Designing a minibinder against a bacterial gamma-glutamylcyclotransferase

How does a small helical protein hold on to a surface where oily side chains lie among charges, hydroxyls and exposed loop backbone? Covering the oily parts is favorable, but any polar group that loses its water needs a new partner. This site on a bacterial gamma-glutamylcyclotransferase poses both demands at once.

Target sequence: MDGERQPSKENTAGILRLFVYGTLKRGCWNHDRFCRGVLSVEEAVVRGRLYEMPSGIPVLQVPEEDILARGTADPLADVATQARFARDLASILEPVPESATTGDCGPVYGELLTFDDPETRLPAIDRLEGFHPGGPSLYRRVLVPVKLDGAAFPAWLYAGQPARSDRLLLPFGSWPP

Starting binder, 77 residues: MKKTREEKLKEIEERYKKLSPEDQKKFLEFIKFLIENPEFVANKVFYKRYKKPPTKKEYIDAALNLMYDMLYVLENQ

Structure prediction before any mutation:
Amino acid sequence: MDGERQPSKENTAGILRLFVYGTLKRGCWNHDRFCRGVLSVEEAVVRGRLYEMPSGIPVLQVPEEDILARGTADPLADVATQARFARDLASILEPVPESATTGDCGPVYGELLTFDDPETRLPAIDRLEGFHPGGPSLYRRVLVPVKLDGAAFPAWLYAGQPARSDRLLLPFGSWPP
Amino acid sequence: MKKTREEKLKEIEERYKKLSPEDQKKFLEFIKFLIENPEFVANKVFYKRYKKPPTKKEYIDAALNLMYDMLYVLENQ
């Protein structure tokens, strides 16, 4: 036990799980300002491809089949969606089935953040990331399975559009490279 | 050999012109967003551990880099 304060049961109402792979990671310049009051920070892995934008900001592409839900303007609805998929993933004990994963998707390393204040936290982080449902956005916010300690948990993350080029690929799945 | 601001703006304009009309509209809306939200620019690029506010020139350079990012997004949909 690493001082974990995970919800004790599958009742995760009001608990936001966010997978971060960029400036919100511990030691990166947005963590202290935007993650104050985080309940836990745990190393985790998602399936995808990691790119570096021309500005040096990372962008993650995830397989479209891994997207469980898309983010909305309503943080409580999004946390309810997250909680619903947490029950669904908990009932799946199989190894990841051999899916038709095309291209070179692999492990992308980041951190799973747990918050208990989604109504204020999620809009603040959405603004930081430039995610605006219905508006111009650098990222989509999507719910995907995140692997932690051999188990899968749904978590929100900020993903890019499907890439058509490997030009800016970070082949080792971590940022900064 | 760093591109000048003028060279960056010319490249951005050339790439903008190749976007679809729908994507051109998205790009212009993103520029409006950058103008209206200077804290977004600062948080993405300049506010590192030094906590020193960027100069106007530094804001403009960061905004140009974010324009490159949006062009990349729109070109690789």
């Amino acid at each position: 036990m690493d001082g974990e304060r995970q919800p004790s049961k599958e009742n995760t109402a009001g608990i936001l799980r966010l997978f971060v792979y960029g400036t919100l990671k511990r030691g990166c310049w947005n963590h202290d300002r935007f993650c104050r009051g985080v309940l836990s920070v745990e190393e985790a892995v998602v399936r995808g491809r990691l790119y570096e934008m021309p500005s040096g900001i990372p962008v993650l592409q995830v397989p479209e089949e891994d997207i469980l839900a898309r983010g909305t303007a309503d943080p409580l609805a999004d946390v309810a969606t997250q909680a619903r998929f947490a029950r669904d993933l908990a009932s799946i004990l199989e190894p990841v089935p051999e899916s038709a994963t095309t291209g070179d998707c692999g492990p992308v390393y980041g951190e799973l953040l747990t918050f208990d204040d989604p109504e204020t936290r999620l809009p603040a982080i959405d603004r930081l990331e430039g995610f605006h449902p219905g508006g111009p956005s650098l990222y989509r916010r999507v719910l995907v399975p995140v692997k932690l300690d051999g188990a899968a948990f749904p978590a929100w993350l900020y993903a890019g559009q499907p890439a058509r080029s490997d030009r800016l690929l970070l082949p080792f799945g971590s940022w900064p490279p | 050999m760093k591109k000048t601001r003028e060279e960056k703006l010319k490249e951005i304009e050339e790439r903008y012109k190749k976007l679809s009309p729908e994507d051109q509209k998205k790009f212009l809306e993103f520029i409006k967003f950058l103008i209206e939200n200077p804290e977004f620019v600062a948080n993405k690029v300049f506010y590192k551990r030094y906590k020193k506010p960027p100069t106007k020139k530094e804001y403009i350079d960061a905004a140009l880099n974010l324009m490159y990012d949006m062009l990349y997004v729109l070109e690789n949909q």

Every structure and outcome here is computed by a model, and none is measured in an experiment. Each step makes several swaps in the current lead, the best design so far, and is judged against it.

1. What happens when the starting binder takes N43T, L66I, Y72A and N76Y? The set is predicted to be tolerated, and the lead stays unchanged. In helix 3, N43 hydrogen-bonds to the target's W29, N30 and R33, whereas threonine only rests against target L128. In helix 4, A72 gives up target M53 and L168, I66 remains marginal, and Y76 settles on target P162 and A163. The pose shifts too, so gains may offset losses.

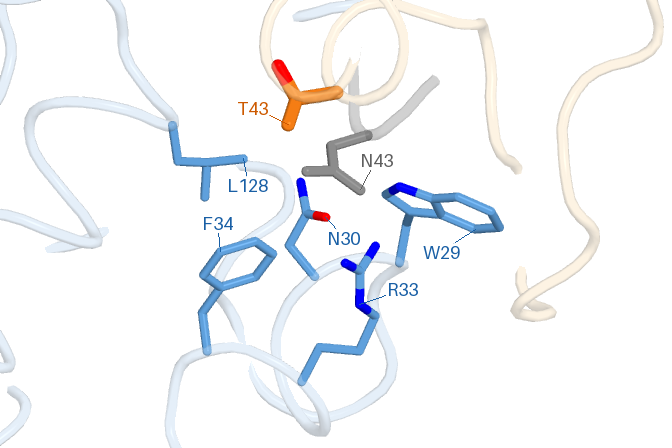
N43T, with the old side chain gray, the new one orange, and target W29, N30, R33, F34 and L128 blue. In every panel, a dashed line is a polar contact in that particular model; the discussion ignores those that don't recur across predictions.

2. How does the binder fare with K26A, K44T, L66F and N76S? It is predicted to bind worse. The model cannot place this variant reliably, so we have only the old contacts. Three of the replaced residues hardly reach the target, but K44, in helix 3, lies against target I57 and forms a salt bridge with target E129. Losing that charge pair is a plausible cause.

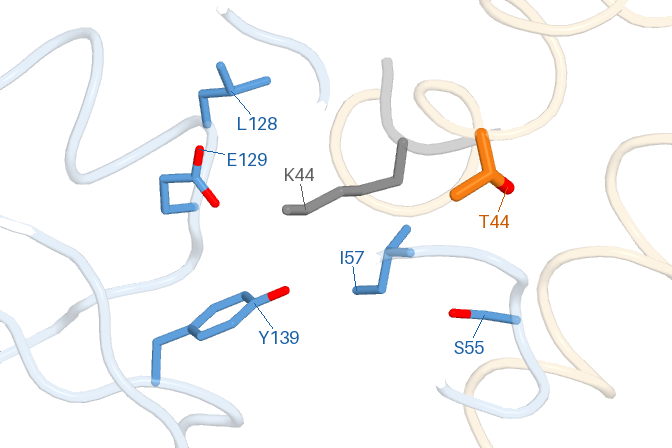
K44T near target I57, E129 and Y139.

3. What about K44E, together with Q77L at the binder's tail? The pair is predicted to be damaging, again without a dependable pose. Q77 only grazes the target to begin with. Glutamate at 44 would face target E129 with a like charge, so attraction probably turns into repulsion.

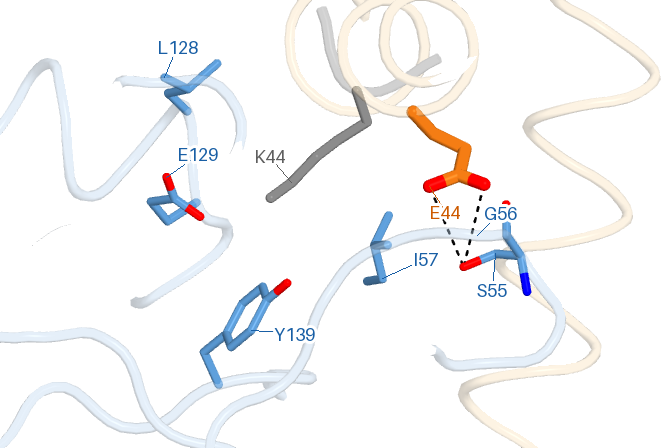
K44E with target I57, L128, E129 and Y139.

4. Suppose helix 4 takes D69L and M70V: what then? The variant is predicted to bind far worse, and its placement is uncertain. In the lead, D69 hydrogen-bonds to both the backbone and side chain of target S55, while M70 leans on target L138. Leucine's side chain cannot make those bonds, and valine may lack methionine's reach.

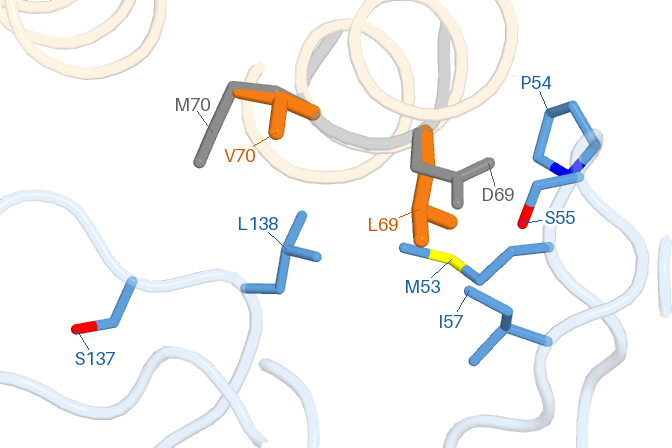
D69L and M70V, laid onto the earlier design's pose, beside target M53, S55 and L138.

5. What do F33T in helix 2 and Y47I in the loop after helix 3 do? They are predicted to leave binding about the same, and are not kept. Threonine loses the ring's contact with target H132, while isoleucine sits more closely on target W29. New polar contacts, including a salt bridge from binder E39 to target R33, may help balance the loss.

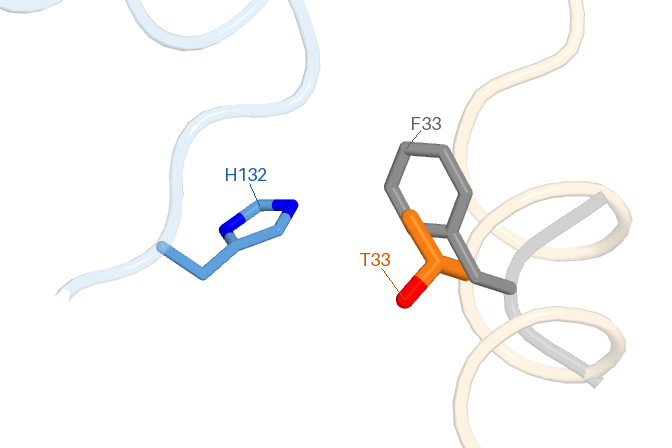
F33T beside target H132.

6. How does helix 4 respond to M70Y and L71V? These swaps are predicted to be damaging. Tyrosine still meets target L138, and position 71 has no lasting target contact either way. Elsewhere, binder E29 leaves target P136 and binder Y72 leaves target M53. A rigid ring at 70, or valine's poorer fit to a helix, may disturb the surrounding packing.

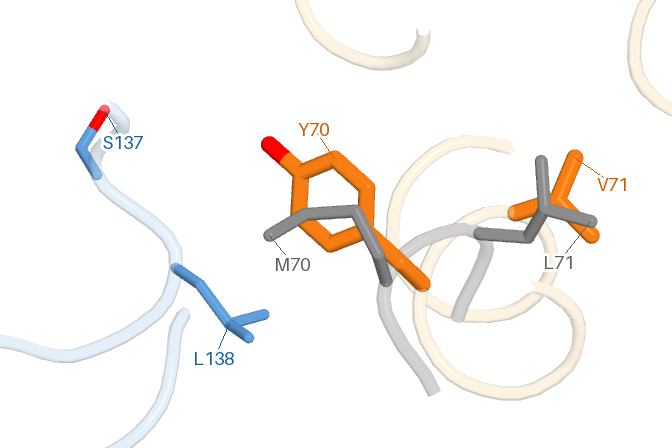
M70Y and L71V with target S137 and L138.

7. And if the same helix takes N65L and Y72V? This design is predicted to bind far better and becomes the current lead. Leucine replaces a polar amide against target S55. Valine keeps the tyrosine's contacts with target M53 and L168 and adds target P54, while binder N76 closes on target A163. Aliphatic side chains plausibly suit this methionine and proline patch, though neither swap can be credited alone.

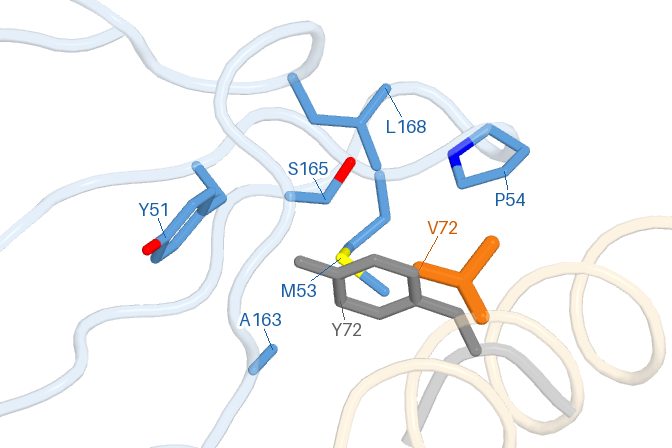
Y72V among target M53, P54 and L168.

8. What follows from F30W, F40D, N76L and Q77F? Together they are predicted to be very damaging. In helix 3, F40 covers the target's L128, E129 and G130, but aspartate keeps no stable contact and brings a negative charge toward that glutamate. This seems the likeliest cost. W30 still meets target L138 and F77 gains target Q161, while L76 loosens from target A163.

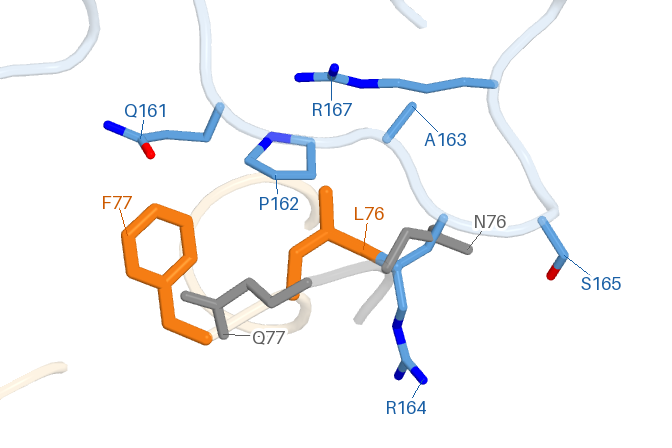
N76L and Q77F near target Q161, P162, A163 and R164.

9. Where do F30Y, K44W, K48W and N76E leave us? With a design predicted to bind far worse. W44 lies against target T23 and I57 but cannot form the salt bridge to target E129, and its extra bulk appears to be no substitute. Y30 retains target L138, while W48 and E76 only brush the surface.

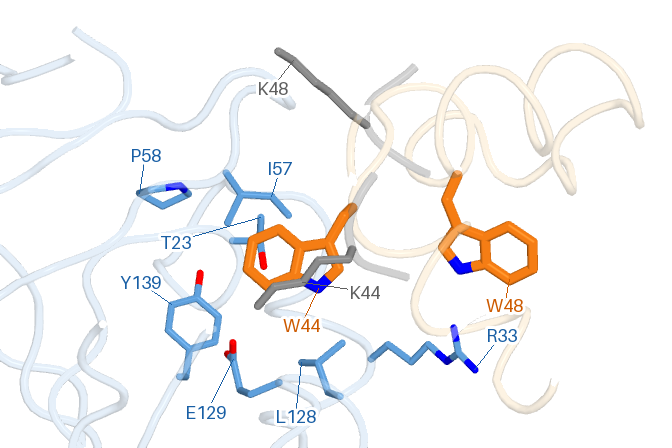
K44W and K48W with target T23, R33, I57 and E129.

10. What would you expect of F40Q, N43H, L65A and N76W? The combination is predicted to bind worse. Q40 meets target R127 and L128 but leaves E129 and G130 of the target. H43 keeps the backbone hydrogen bonds yet loses the bond to target R33, and A65 scarcely reaches target S55. W76 spreads over a broad target patch including Y51, M53 and L168, apparently without repaying those losses.

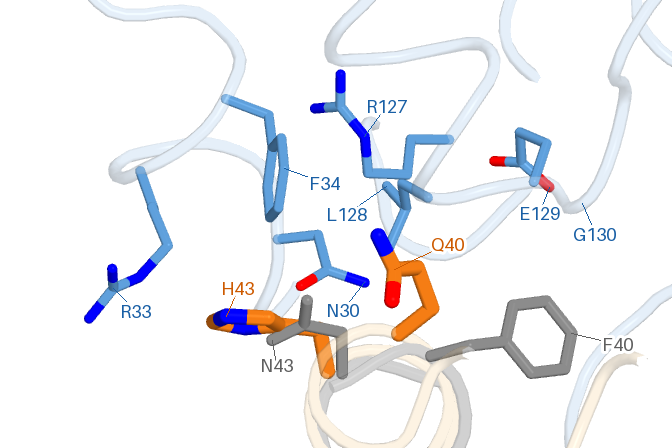
N43H and F40Q near target N30, R33, F34, R127 and L128.

11. How about A42V, Y47G, K48G and Y68L? The set is predicted to be highly advantageous, and all four swaps pass into the current lead. Before, the loop's Y47 rests on target W29 and K48 holds nothing. Now G47 makes backbone-to-backbone hydrogen bonds with target W29 and N30, and G48 does so with target W29, although binder N43 loses its own bond there. Glycine's small size and flexibility probably let the two main chains meet. L68 keeps the contact with target P54 and V42 has no regular target partner, but either could still contribute.

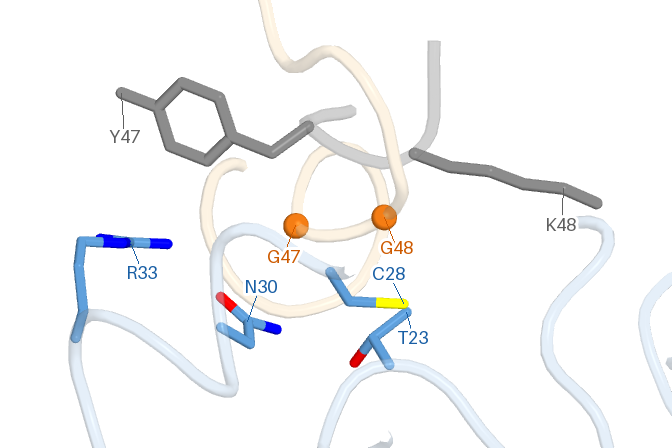
Y47G and K48G, with the old binder laid onto the new pose, near target T23, C28, N30 and R33.

12. What is the effect of K8L in helix 1 and P53E in the loop before helix 4? The pair is predicted to be tolerated, and the lead stands. Neither position engages the target before or after, which fits the result. Binder Y50 picks up target G27 and C28 with no evident benefit.

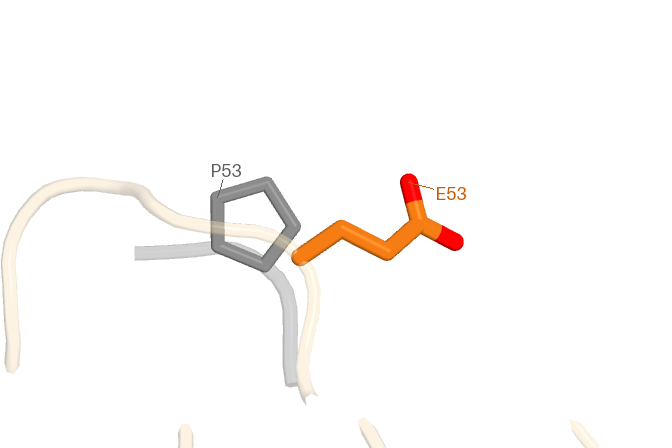
P53E, with no target residue close enough to be drawn.

13. What comes of Y50P in that loop and L66Y in helix 4? The binder is predicted to bind worse. Y66 now presses on target I57, but binder F40, N43 and K44 lose their packing against target L138, F34 and E129, respectively. The larger ring may nudge helix 3 aside, or proline, which has no stable target contact, may constrain the loop.

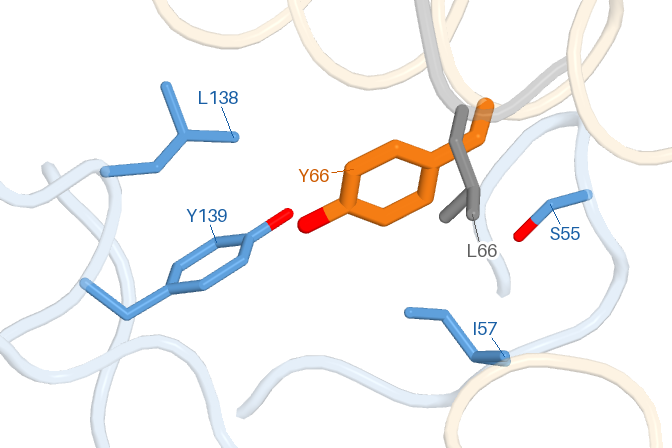
L66Y among target S55, I57, L138 and Y139.

14. What if helix 2 exchanges charges through K26E and E29K? The exchange is predicted to be damaging. Position 26 still skims target P136 and position 29 still rests on it, so the local contacts do not explain the result. Farther away, binder K44 loses its hydrogen bond to the backbone of target E129, which may matter.

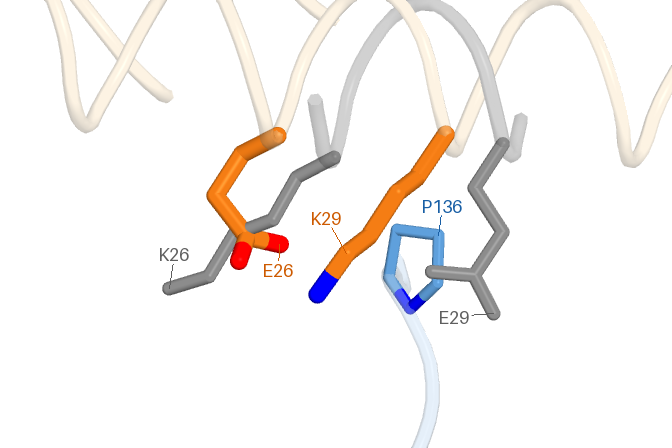
E29K and K26E beside target P136.

15. How do E29L, L65Y, D69S and M70Y play out? This variant is predicted to bind far worse. S69 loses aspartate's hydrogen bonds to target S55 and its contact with target M53, and a new bond from Y65 to that target serine seems not to compensate. L29 and Y70 keep their predecessors' partners. Both replacements of D69 accompany large predicted losses, but both come with a swap at M70, so the blame cannot be separated.

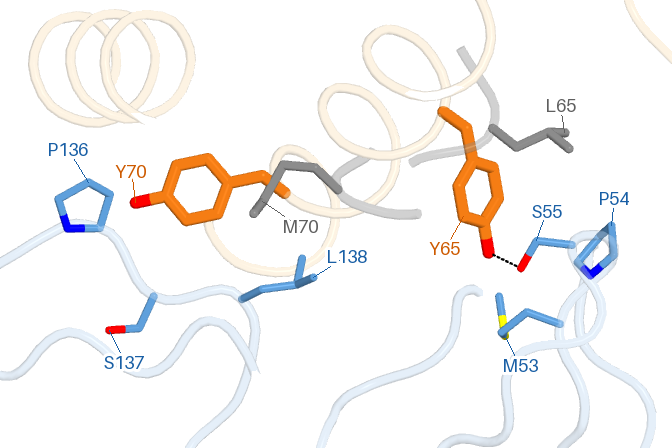
M70Y and L65Y with target M53, S55, P136 and L138.

16. What do E29P, R49K, E75I and Q77R bring? They are predicted to be severely damaging. P29 still touches target P136, and the other three positions have little or no target contact. Proline lacks the amide hydrogen a helix relies on, so it may distort helix 2. That could explain why binder F40 leaves target L138 and binder K44 loses its bond to the backbone of target E129.

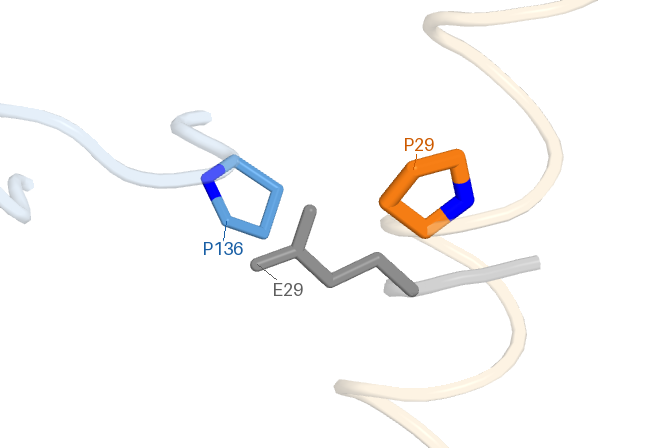
E29P next to target P136.

The best design is the lead from step 11, which carries A42V, Y47G, K48G, N65L, Y68L and Y72V and is predicted to bind far better than the start.

Final sequence: MKKTREEKLKEIEERYKKLSPEDQKKFLEFIKFLIENPEFVVNKVFGGRYKKPPTKKEYIDAALLLMLDMLVVLENQ

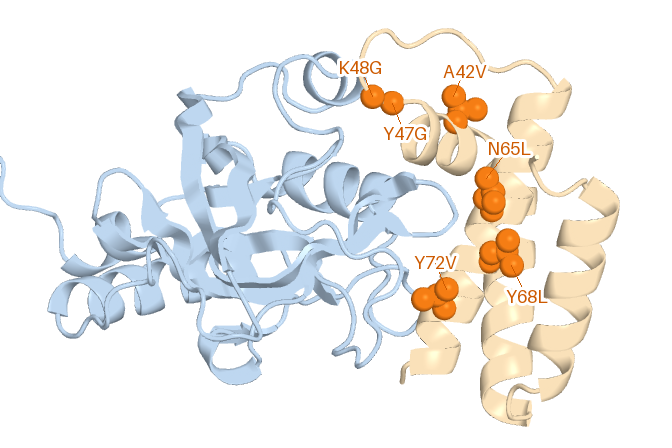
The final complex, with the target pale blue, the binder pale orange, and side chains that differ from the start as orange spheres.

So what does this target want? Since the swaps come in groups, the role of each position is an inference. On helix 4, the predictions favor aliphatic side chains at 65, 68 and 72 over the target's M53, P54 and S55, with aspartate at 69 to hydrogen-bond to that serine and methionine at 70 against target L138. On helix 3, they favor phenylalanine at 40 over target L128 and G130, asparagine at 43 for target N30 and R33, and lysine at 44 to pair with target E129. In the following loop, they favor glycines at 47 and 48, whose backbone bonds to the target's around W29 and N30. They argue against removing the charge at 44 or 69, making 40 polar, placing large rings at 66 or 70, and putting proline into helix 2.